Reshaping a minibinder for archaeal FAD synthase

A phenylalanine on a loop of archaeal FAD synthase stands out at this site, with side chains from across the starting binder gathered around it. The binder has 68 residues and three helices. All structures and all gains or losses in binding described here come from computation, and no experiment has checked them.

Target sequence: MVKKVMVAGVFDLIHPGHLYLLWKAKEMGTVVVVVARDSTVERVKGRKPIVPEDQRLEVVSNLKPVDQAVLGHEGDLLRVVEEVKPDVILLGPNQPFNEEWLEEELNRRGLNVEVVRLKEAYRGCRFYSSSQIIEEVLARAERRFNEPTGSRP

Starting binder: QRLTPELRARLGAGIMALMEPSYDDDKEDIKNDPEFQRLQREFIAAYKAGSSDAIAAFDRILEAYRAR

The predicted pose of the binder on its target:
């Protein structure tokens, strides 16, 4: 049987690192993406994503390797794992939580899930994180505001 | 003090939000950071014990994550 692979994330400013992860998931089976809600990201990171959740969901749903995309739950986000019932959760390389503990916790809840970590981030592009994209936008904006008006295009 | 179902749900929400790969922040080395690893061990121990101390332990993980 084809495995169901779940990937969770924010997917704010899409870049090739996101696509690399999603294509790796696609090599493993059917891909279901759980897109984090704005409120969840704000609670965890102290700020909302740039792109609102309904738009992030729409964009992710239309990426070639993605078979289905859903929004996470505002309360217990592990409930989405119970609803999706994945065979595999594929974690990105920078996800901070211990994958063995996560696998044990999900199995304790009666979810027969394997947790696998992508070992390396894709870096074959200029911008491989949303933070890098944001920093470049800010740098360009700062240069424009610090230049004499006559030098603007 | 015991982890209630409500508190477990709150922790689950935070855990899932931290599952994002290479996304908003460039935090490449946080998984291997000794302080972060220590905070995770503390959280896991409290969580396995069913202690509500797991909430405060998780909040310390979030605080460390944001600080990087």
């Amino acid at each position: 049987m084809v495995k169901k692979v779940m990937v969770a994330g924010v997917f704010d400013l899409i870049h090739p690192g996101h696509l690399y992860l999603l294509w790796k998931a696609k090599e493993m089976g059917t891909v279901v993406v759980v897109v984090a809600r704005d409120s969840t990201v704000e609670r965890v990171k102290g700020r909302k994503p740039i792109v609102p959740e309904d738009q992030r969901l729409e964009v992710v749903s239309n990426l070639k390797p993605v078979d289905q995309a859903v929004l996470g739950h505002e309360g217990d986000l592990l409930r989405v794992v119970e609803e999706v019932k994945p065979d595999v959760i594929l974690l990105g390389p920078n996800q901070p939580f211990n994958e063995e503990w996560l696998e044990e916790e999900l199995n304790r809840r009666g979810l027969n899930v394997e947790v696998v970590r992508l070992k390396e981030a894709y870096r074959g592009c200029r911008f491989y994180s949303s933070s890098q994209i944001i920093e470049e936008v800010l740098a360009r904006a700062e240069r424009r505001f610090n230049e004499p008006t006559g030098s603007r295009p | 003090q015991r982890l209630t179902p409500e508190l477990r749900a709150r922790l689950g929400a935070g855990i899932m939000a931290l599952m994002e790969p290479s996304y908003d922040d460039d935090k490449e080395d946080i998984k291997n950071d000794p302080e972060f690893q220590r905070l995770q061990r503390e959280f896991i121990a409290a969580y396995k014990a069913g202690s509500s101390d797991a909430i405060a332990a998780f909040d310390r993980i979030l605080e460390a994550y944001r600080a990087r």

That phenylalanine is the target's F97. Replacements always refer to the binder. Each candidate is made from and compared with the current lead, initially the starting binder.

1. What does E20M + I44E + A45E do? Prediction: it is expected neither to help nor to hurt, and is not kept. In helix 1, E20 lies against target G9 and V10 and hydrogen-bonds to the V10 backbone. Methionine trades this for nonpolar contact with target A8, V34 and A36, perhaps an even exchange. In helix 2, E44 still touches target W101, and position 45 remains without a lasting partner.

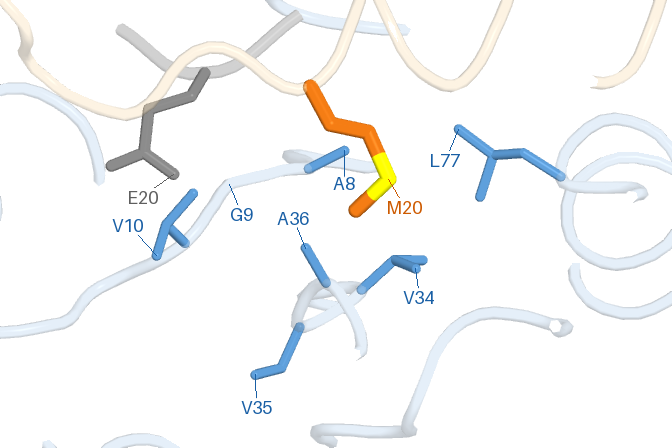
E20M near target A8, G9, V10, V34 and A36, with the old side chain gray, the new one orange and target residues blue. In every panel, a dashed line is a polar contact in that particular model; some don't hold up in repeat predictions, and the text doesn't count them.

2. How does E20D + L62R + Y65V compare? Prediction: binding is about the same, so the lead stands. The shorter acid at 20 stays on target G9 and V10 and forms a salt bridge with K45. In helix 3, position 62 lets go of target V44, and position 65 of K45 and P96. The new charge pair may offset those losses.

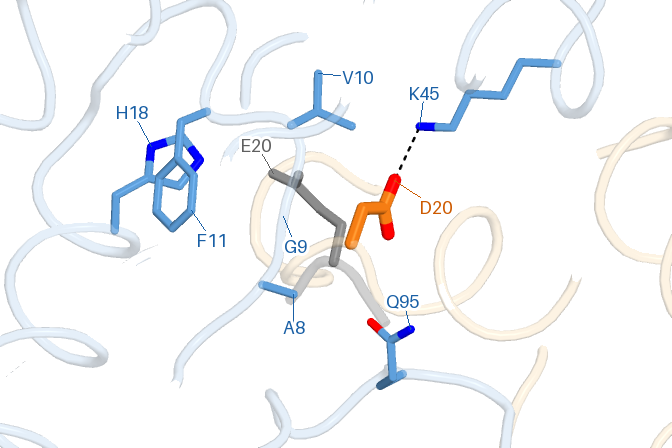
E20D with target G9, V10, K45 and Q95.

3. What follows from I15Q + I61R? Prediction: this is a far poorer predicted binder, with no reliable placement on the target. I15 in helix 1 rests on target F97 and W101, and I61 in helix 3 on F97. Polar side chains probably suit this aromatic patch badly and may also disturb the binder's core.

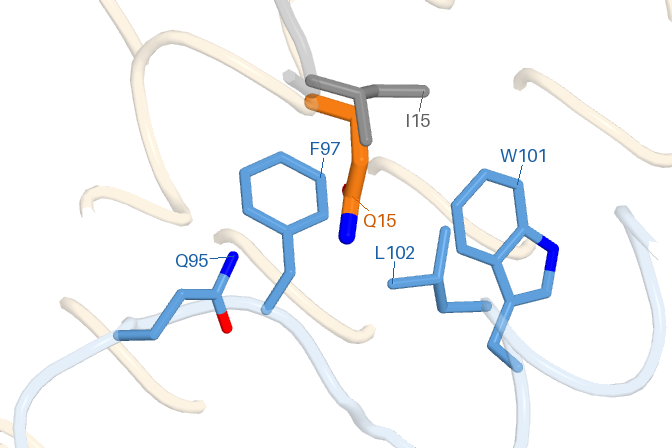
I15Q, overlaid on the lead's pose, with target F97 and W101.

4. Does G14K + Q40L change anything? Prediction: the binder shifts position, but expected binding holds level and the lead stays. In helix 2, L40 keeps glutamine's contact with target F97 but cannot make its hydrogen bonds to the P96 and N98 backbone, which thus seem dispensable here. G14 in helix 1 only grazes target R43 and V44, and lysine finds no stable partner.

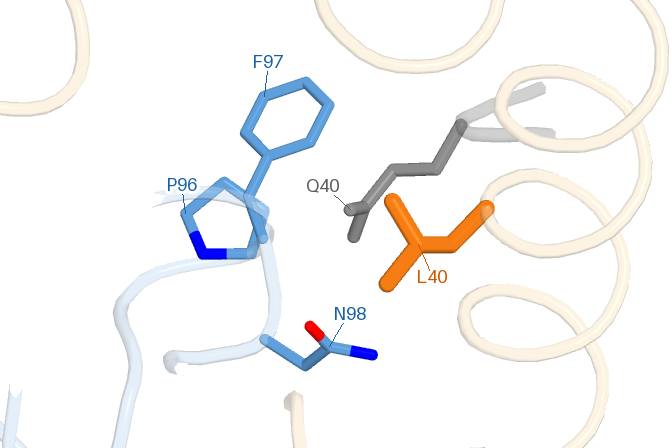
Q40L beside target P96, F97 and N98.

5. What comes of R8Y + E20V? Prediction: the pair is expected to help, and becomes the current lead. In helix 1, Y8 removes a positive charge near target R108 and brushes R109. V20 gives up the hydrogen bond to target V10 but still sits on G9 and V10. Less repulsion and a compact nonpolar group in a recess are both plausible causes.

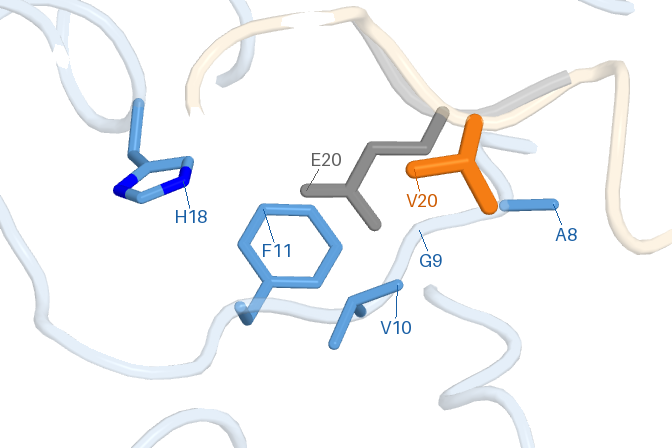
E20V with target A8, G9, V10 and F11.

6. How does I15L + Y23F + E28N fare? Prediction: the result is a poorer predicted binder and is dropped. L15 keeps target W101 and adds F97, while loop position 28 loses a faint touch on N94. At the end of helix 1, F23 still meets target H15, G17, H18 and L21, but loses A121 and the backbone hydrogen bonds involving H15 and S130. Binder Q40 and F43 also leave target F97. Looser seating at either spot could be responsible.

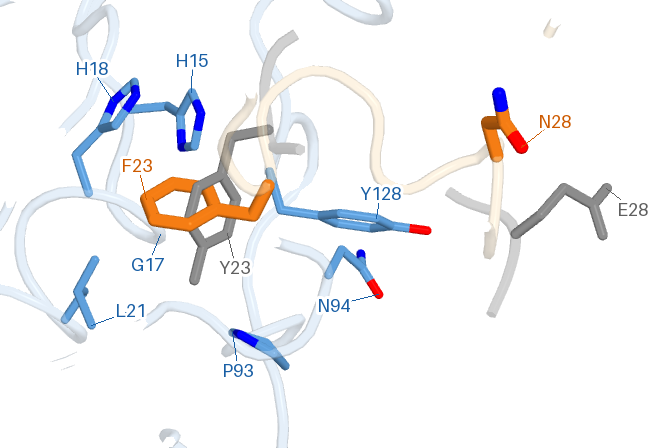
Y23F and E28N with target H15, G17, H18, L21 and N94.

7. What is the effect of M16F + K31R? Prediction: expected binding hardly moves, and neither is kept. In helix 1, F16 rests on target L77 just as methionine does. Loop residue R31 gains a salt bridge with target E99 but remains against the like-charged R117. Several hydrogen bonds vanish elsewhere, possibly cancelling the gain.

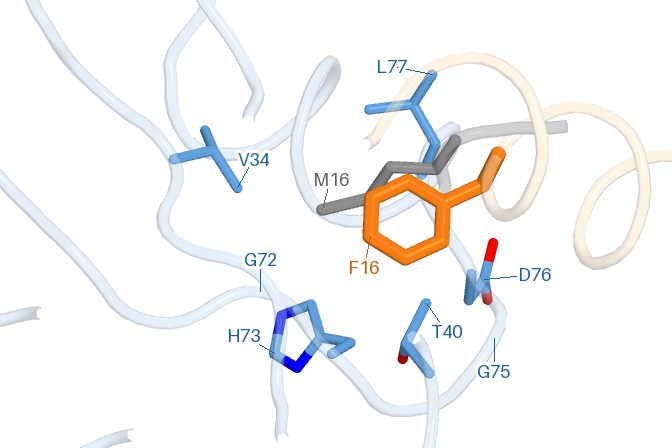
M16F with target G75, D76 and L77.

8. What happens with P21V + E28F + Q40E? Prediction: this is a far better predicted binder and takes over as the current lead. In helix 1, P21 touches target L21 and G92, whereas V21 settles against T40, V41, V44 and K45. Its neighbor V20 now reaches target A8 and L77. Valine offers a nonpolar surface and restores the backbone NH that proline lacks, which may let the helix seat better. F28 has no lasting target contact, and E40 retains F97 and the N98 backbone bond. No replacement can be credited alone.

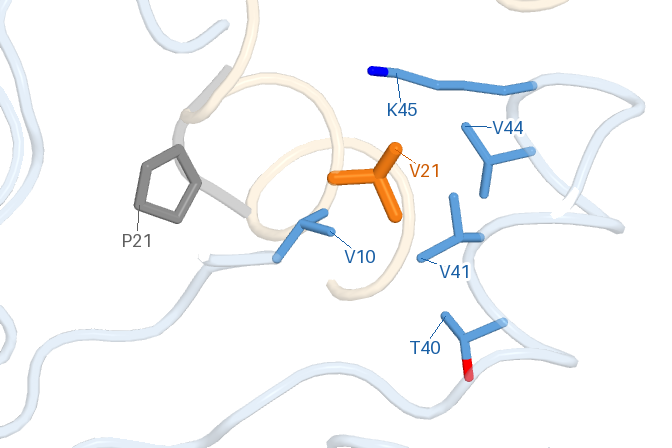
P21V with target T40, V41, V44 and K45, the earlier binder overlaid on the candidate's pose.

9. What does A13Y + A17L bring? Prediction: it is expected to hurt badly and is discarded. In helix 1, A13 rests on target D76; tyrosine adds G75 and a hydrogen bond to R43. L17 presses on target T40, V44 and L77, which alanine only skims. The added contacts do not explain the loss, though bulk here may prop the helix out of its groove.

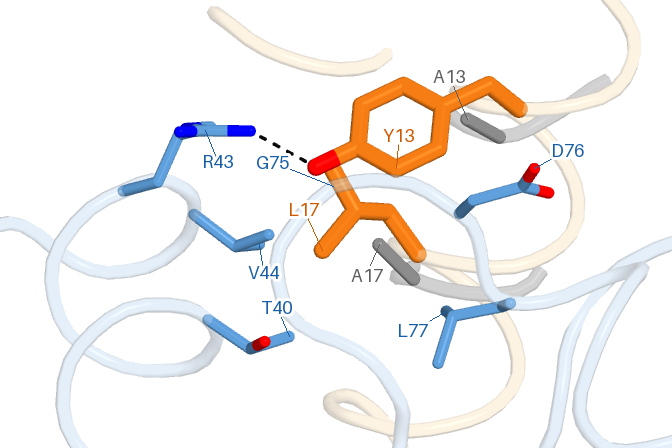
A13Y and A17L with target T40, R43, V44, G75, D76 and L77.

10. Does D26S + Y47F matter? Prediction: no real change is expected, and the lead remains. In the loop, D26 lies against target Y128 and S129, while serine hydrogen-bonds to S129. In helix 2, F47 stays on target W101 and E105 but loses the hydrogen bonds to E105 and R109. Binder Y8 picks up a bond to E105, perhaps compensating.

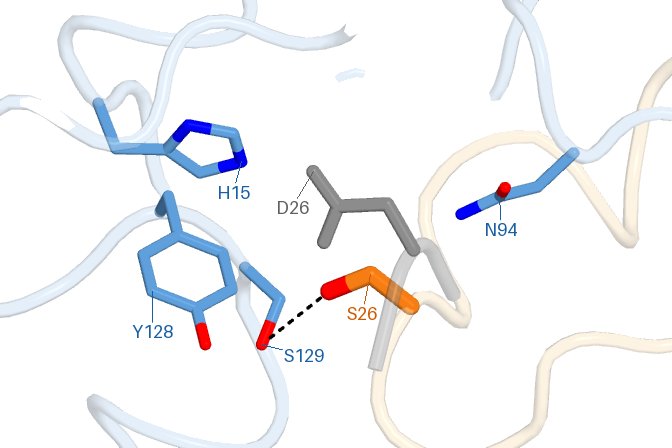
D26S with target Y128 and S129.

11. Where does V21Y + D24I + R66I land? Prediction: it is a much poorer predicted binder and is set aside. Y21 keeps target V44 and K45 but loses T40 and V41, suggesting that the ring fits less snugly. At the end of helix 1, I24 spreads over target H15, G17, H18 and L21 but forfeits aspartate's hydrogen bond to H18. In helix 3, I66 cannot reproduce arginine's bonds to the target R43 and V44 backbone. Any of these could contribute.

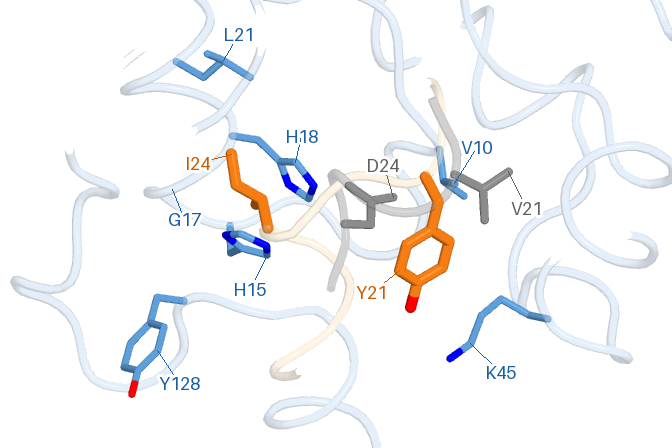
D24I and V21Y with target H15, G17, H18, L21 and K45.

12. What about G12A + Y47F? Prediction: the combination is expected to hurt, so the lead holds. F47 again loses its hydrogen bonds to target E105 and R109. In helix 1, A12 only grazes target L78 and R109, as glycine does, while binder K31 comes away from target N94 and R117. Since Y47F is tolerated in candidate 10, suspicion falls on the added methyl at 12, although its contacts reveal no cause.

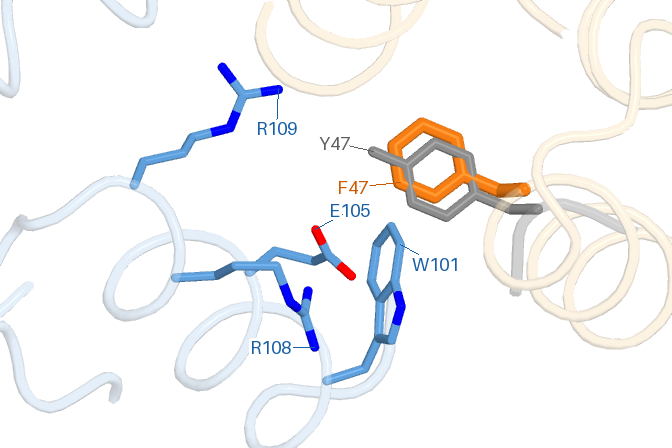
Y47F with target W101, E105 and R109.

13. How does A13F + I15F + M19F perform? Prediction: these helix 1 replacements give a far poorer predicted binder and are dropped. F13 extends from target D76 to R43, G75 and L77. F15 adds target L102 and E105 to F97 and W101, and F19 adds packing on Q95 while keeping L91. Yet binder V20 loses target L77, and Y23 loses F11. The rings may crowd the helix out of place, echoing candidate 9.

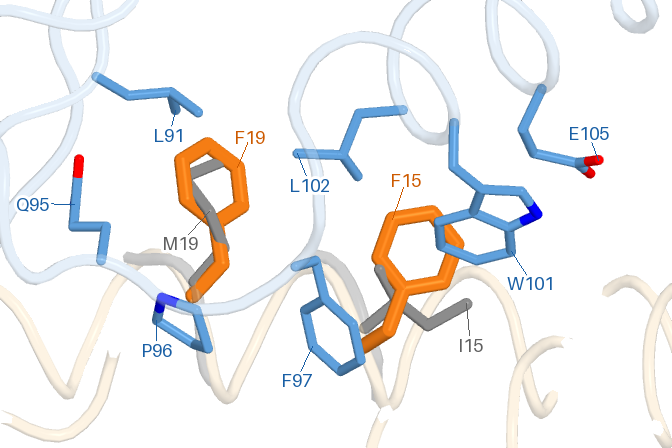
M19F and I15F with target L91, Q95, F97, W101, L102 and E105.

14. What results from Y8L + A9E + E40T? Prediction: it is expected to hurt and is not kept. L8 preserves the backbone hydrogen bond to target R109. Next to it, A9 merely brushes R109, whereas glutamate brings a negative charge close to target D76. T40 stays on target F97 but loses the N98 bond. Repulsion is a reasonable suspect, since L40 gives up that bond without penalty in candidate 4.

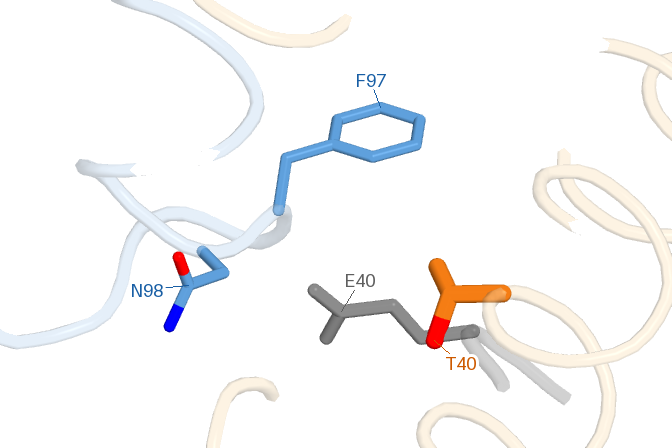
E40T with target F97 and N98.

15. How does D24A + E40D + F43I measure up? Prediction: the candidate is a poorer predicted binder, leaving the lead in place. A24 cannot hydrogen-bond to target H18 and hardly reaches it. D40 bonds to the target F97 backbone instead of N98. In helix 2, I43 holds target F97 but loses W101, and binder Y47 loses its bond to R109. Smaller side chains seem to loosen both ends of the interface.

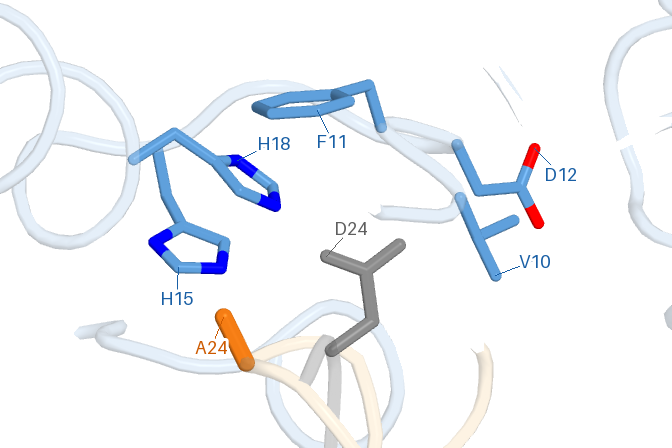
D24A with target F11, H15 and H18.

16. What does V20L + E40K + I44V yield? Prediction: it is expected to hurt severely and is discarded. L20 keeps target A8, G9 and L77 and adds A36. K40 reverses the charge beside target F97 and bonds to the P96 backbone instead of N98. V44 falls short of target W101, and binder L18 leaves F97. Thinner cover on the aromatic patch may matter, as may the larger residue at 20 or the charge reversal.

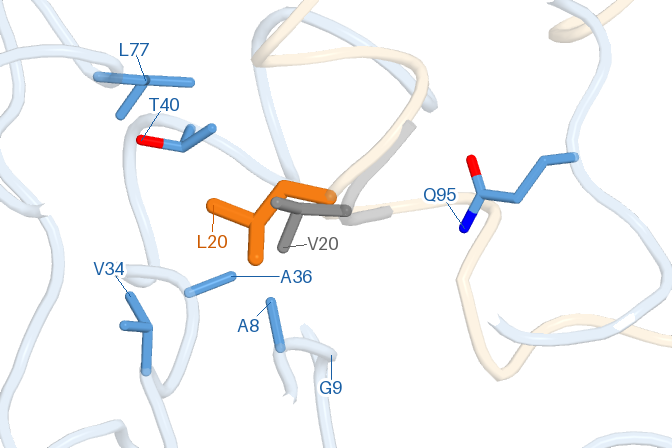
V20L with target A8, G9, A36 and L77.

17. What is the outcome of K27V + K31Q + F43A? Prediction: this is a much poorer predicted binder and is not carried forward. In the loop, V27 touches target Y128 but loses lysine's S131 contact and salt bridge with E135. Q31 removes the like charge near target R117 and bonds to the Q95 backbone instead of N94. A43 abandons both target F97 and W101. The missing ring and salt bridge probably outweigh any relief from repulsion.

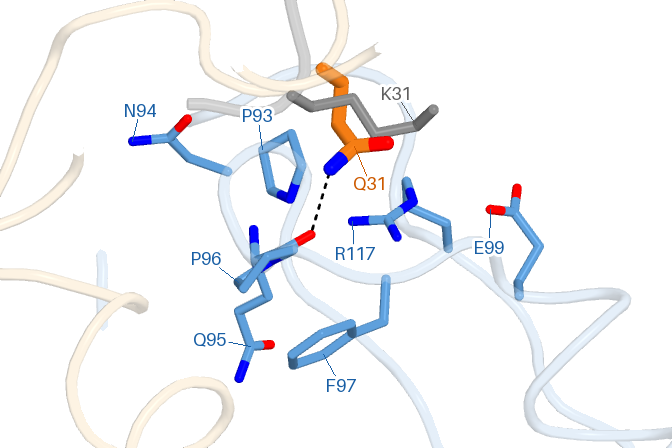
K31Q with target N94, Q95 and R117.

18. How does M16F + M19V turn out? Prediction: it is a better predicted binder and becomes the current lead. F16 spans target L77 and L78, where methionine now meets only L78. V19 gives up target L91, keeps the backbone bond to Q95, and nestles against Q95, F97 and L102. M16F brings no gain in candidate 7, which hints at valine's compact fit, but that candidate has a different lead and partner replacement.

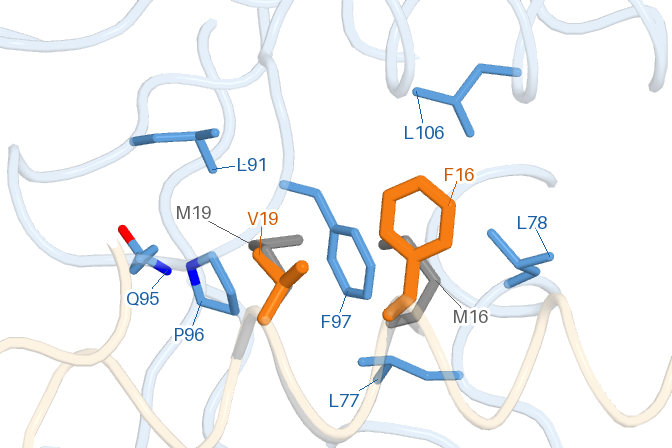
M19V and M16F with target L77, L78, L91, Q95 and F97.

19. What does A13S + S22A do? Prediction: it is an equally good predicted binder, so the lead is unchanged. S13 stays against target D76 and adds a hydrogen bond to it. In helix 1, A22 rests on target P96, which serine only skims. Binder V21 loses target T40, and the loop loosens from N94, possibly balancing these gains.

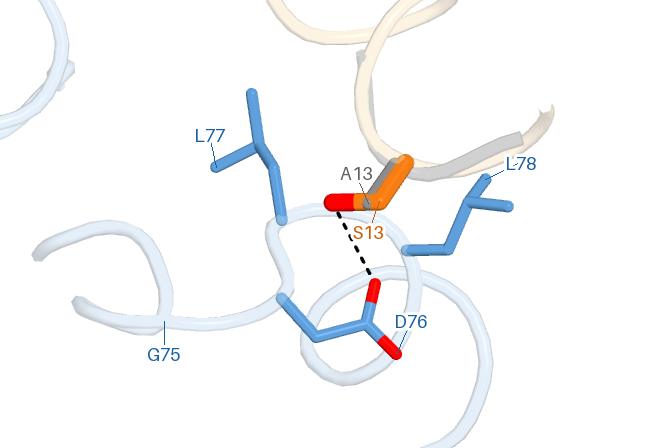
A13S with target G75, D76 and L77.

The best design is candidate 18, carrying R8Y + M16F + M19V + E20V + P21V + E28F + Q40E. It is a far better predicted binder than the start, with a confidently modelled interface.

Final binder: QRLTPELYARLGAGIFALVVVSYDDDKFDIKNDPEFQRLEREFIAAYKAGSSDAIAAFDRILEAYRAR

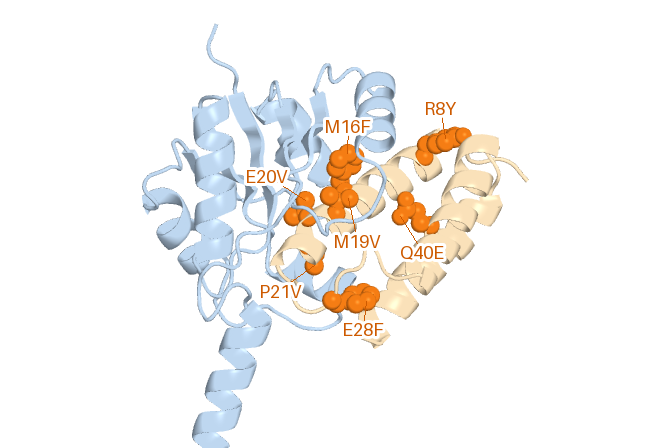
The whole final complex, with the target pale blue, the binder pale orange and side chains that differ from the start as orange spheres.

What does this target want? Because replacements come in groups, the preferences are inferences. The predictions favor nonpolar cover over target F97 and W101 from binder I15, L18, F43 and I44, with Y47 alongside. They favor compact valines in helix 1: position 19 against target Q95, F97 and L102, position 20 against A8, G9 and L77, and position 21 against T40, V41, V44 and K45. Methionine or phenylalanine at 16 suits target L77 and L78, while binder positions 12, 13 and 17 seem best kept small.

Around the edge, the predictions favor keeping binder Y23 and D24 at target H18, K27 paired with target E135, R66 on the target R43 and V44 backbone, and E40 beside target F97. They disfavor polar residues at 15 and 61, large rings at 13, 19 and 21, smaller side chains at 43 and 44, and an acid at 9 near target D76. Extra contact gained through bulk alone is often accompanied by poorer predicted binding.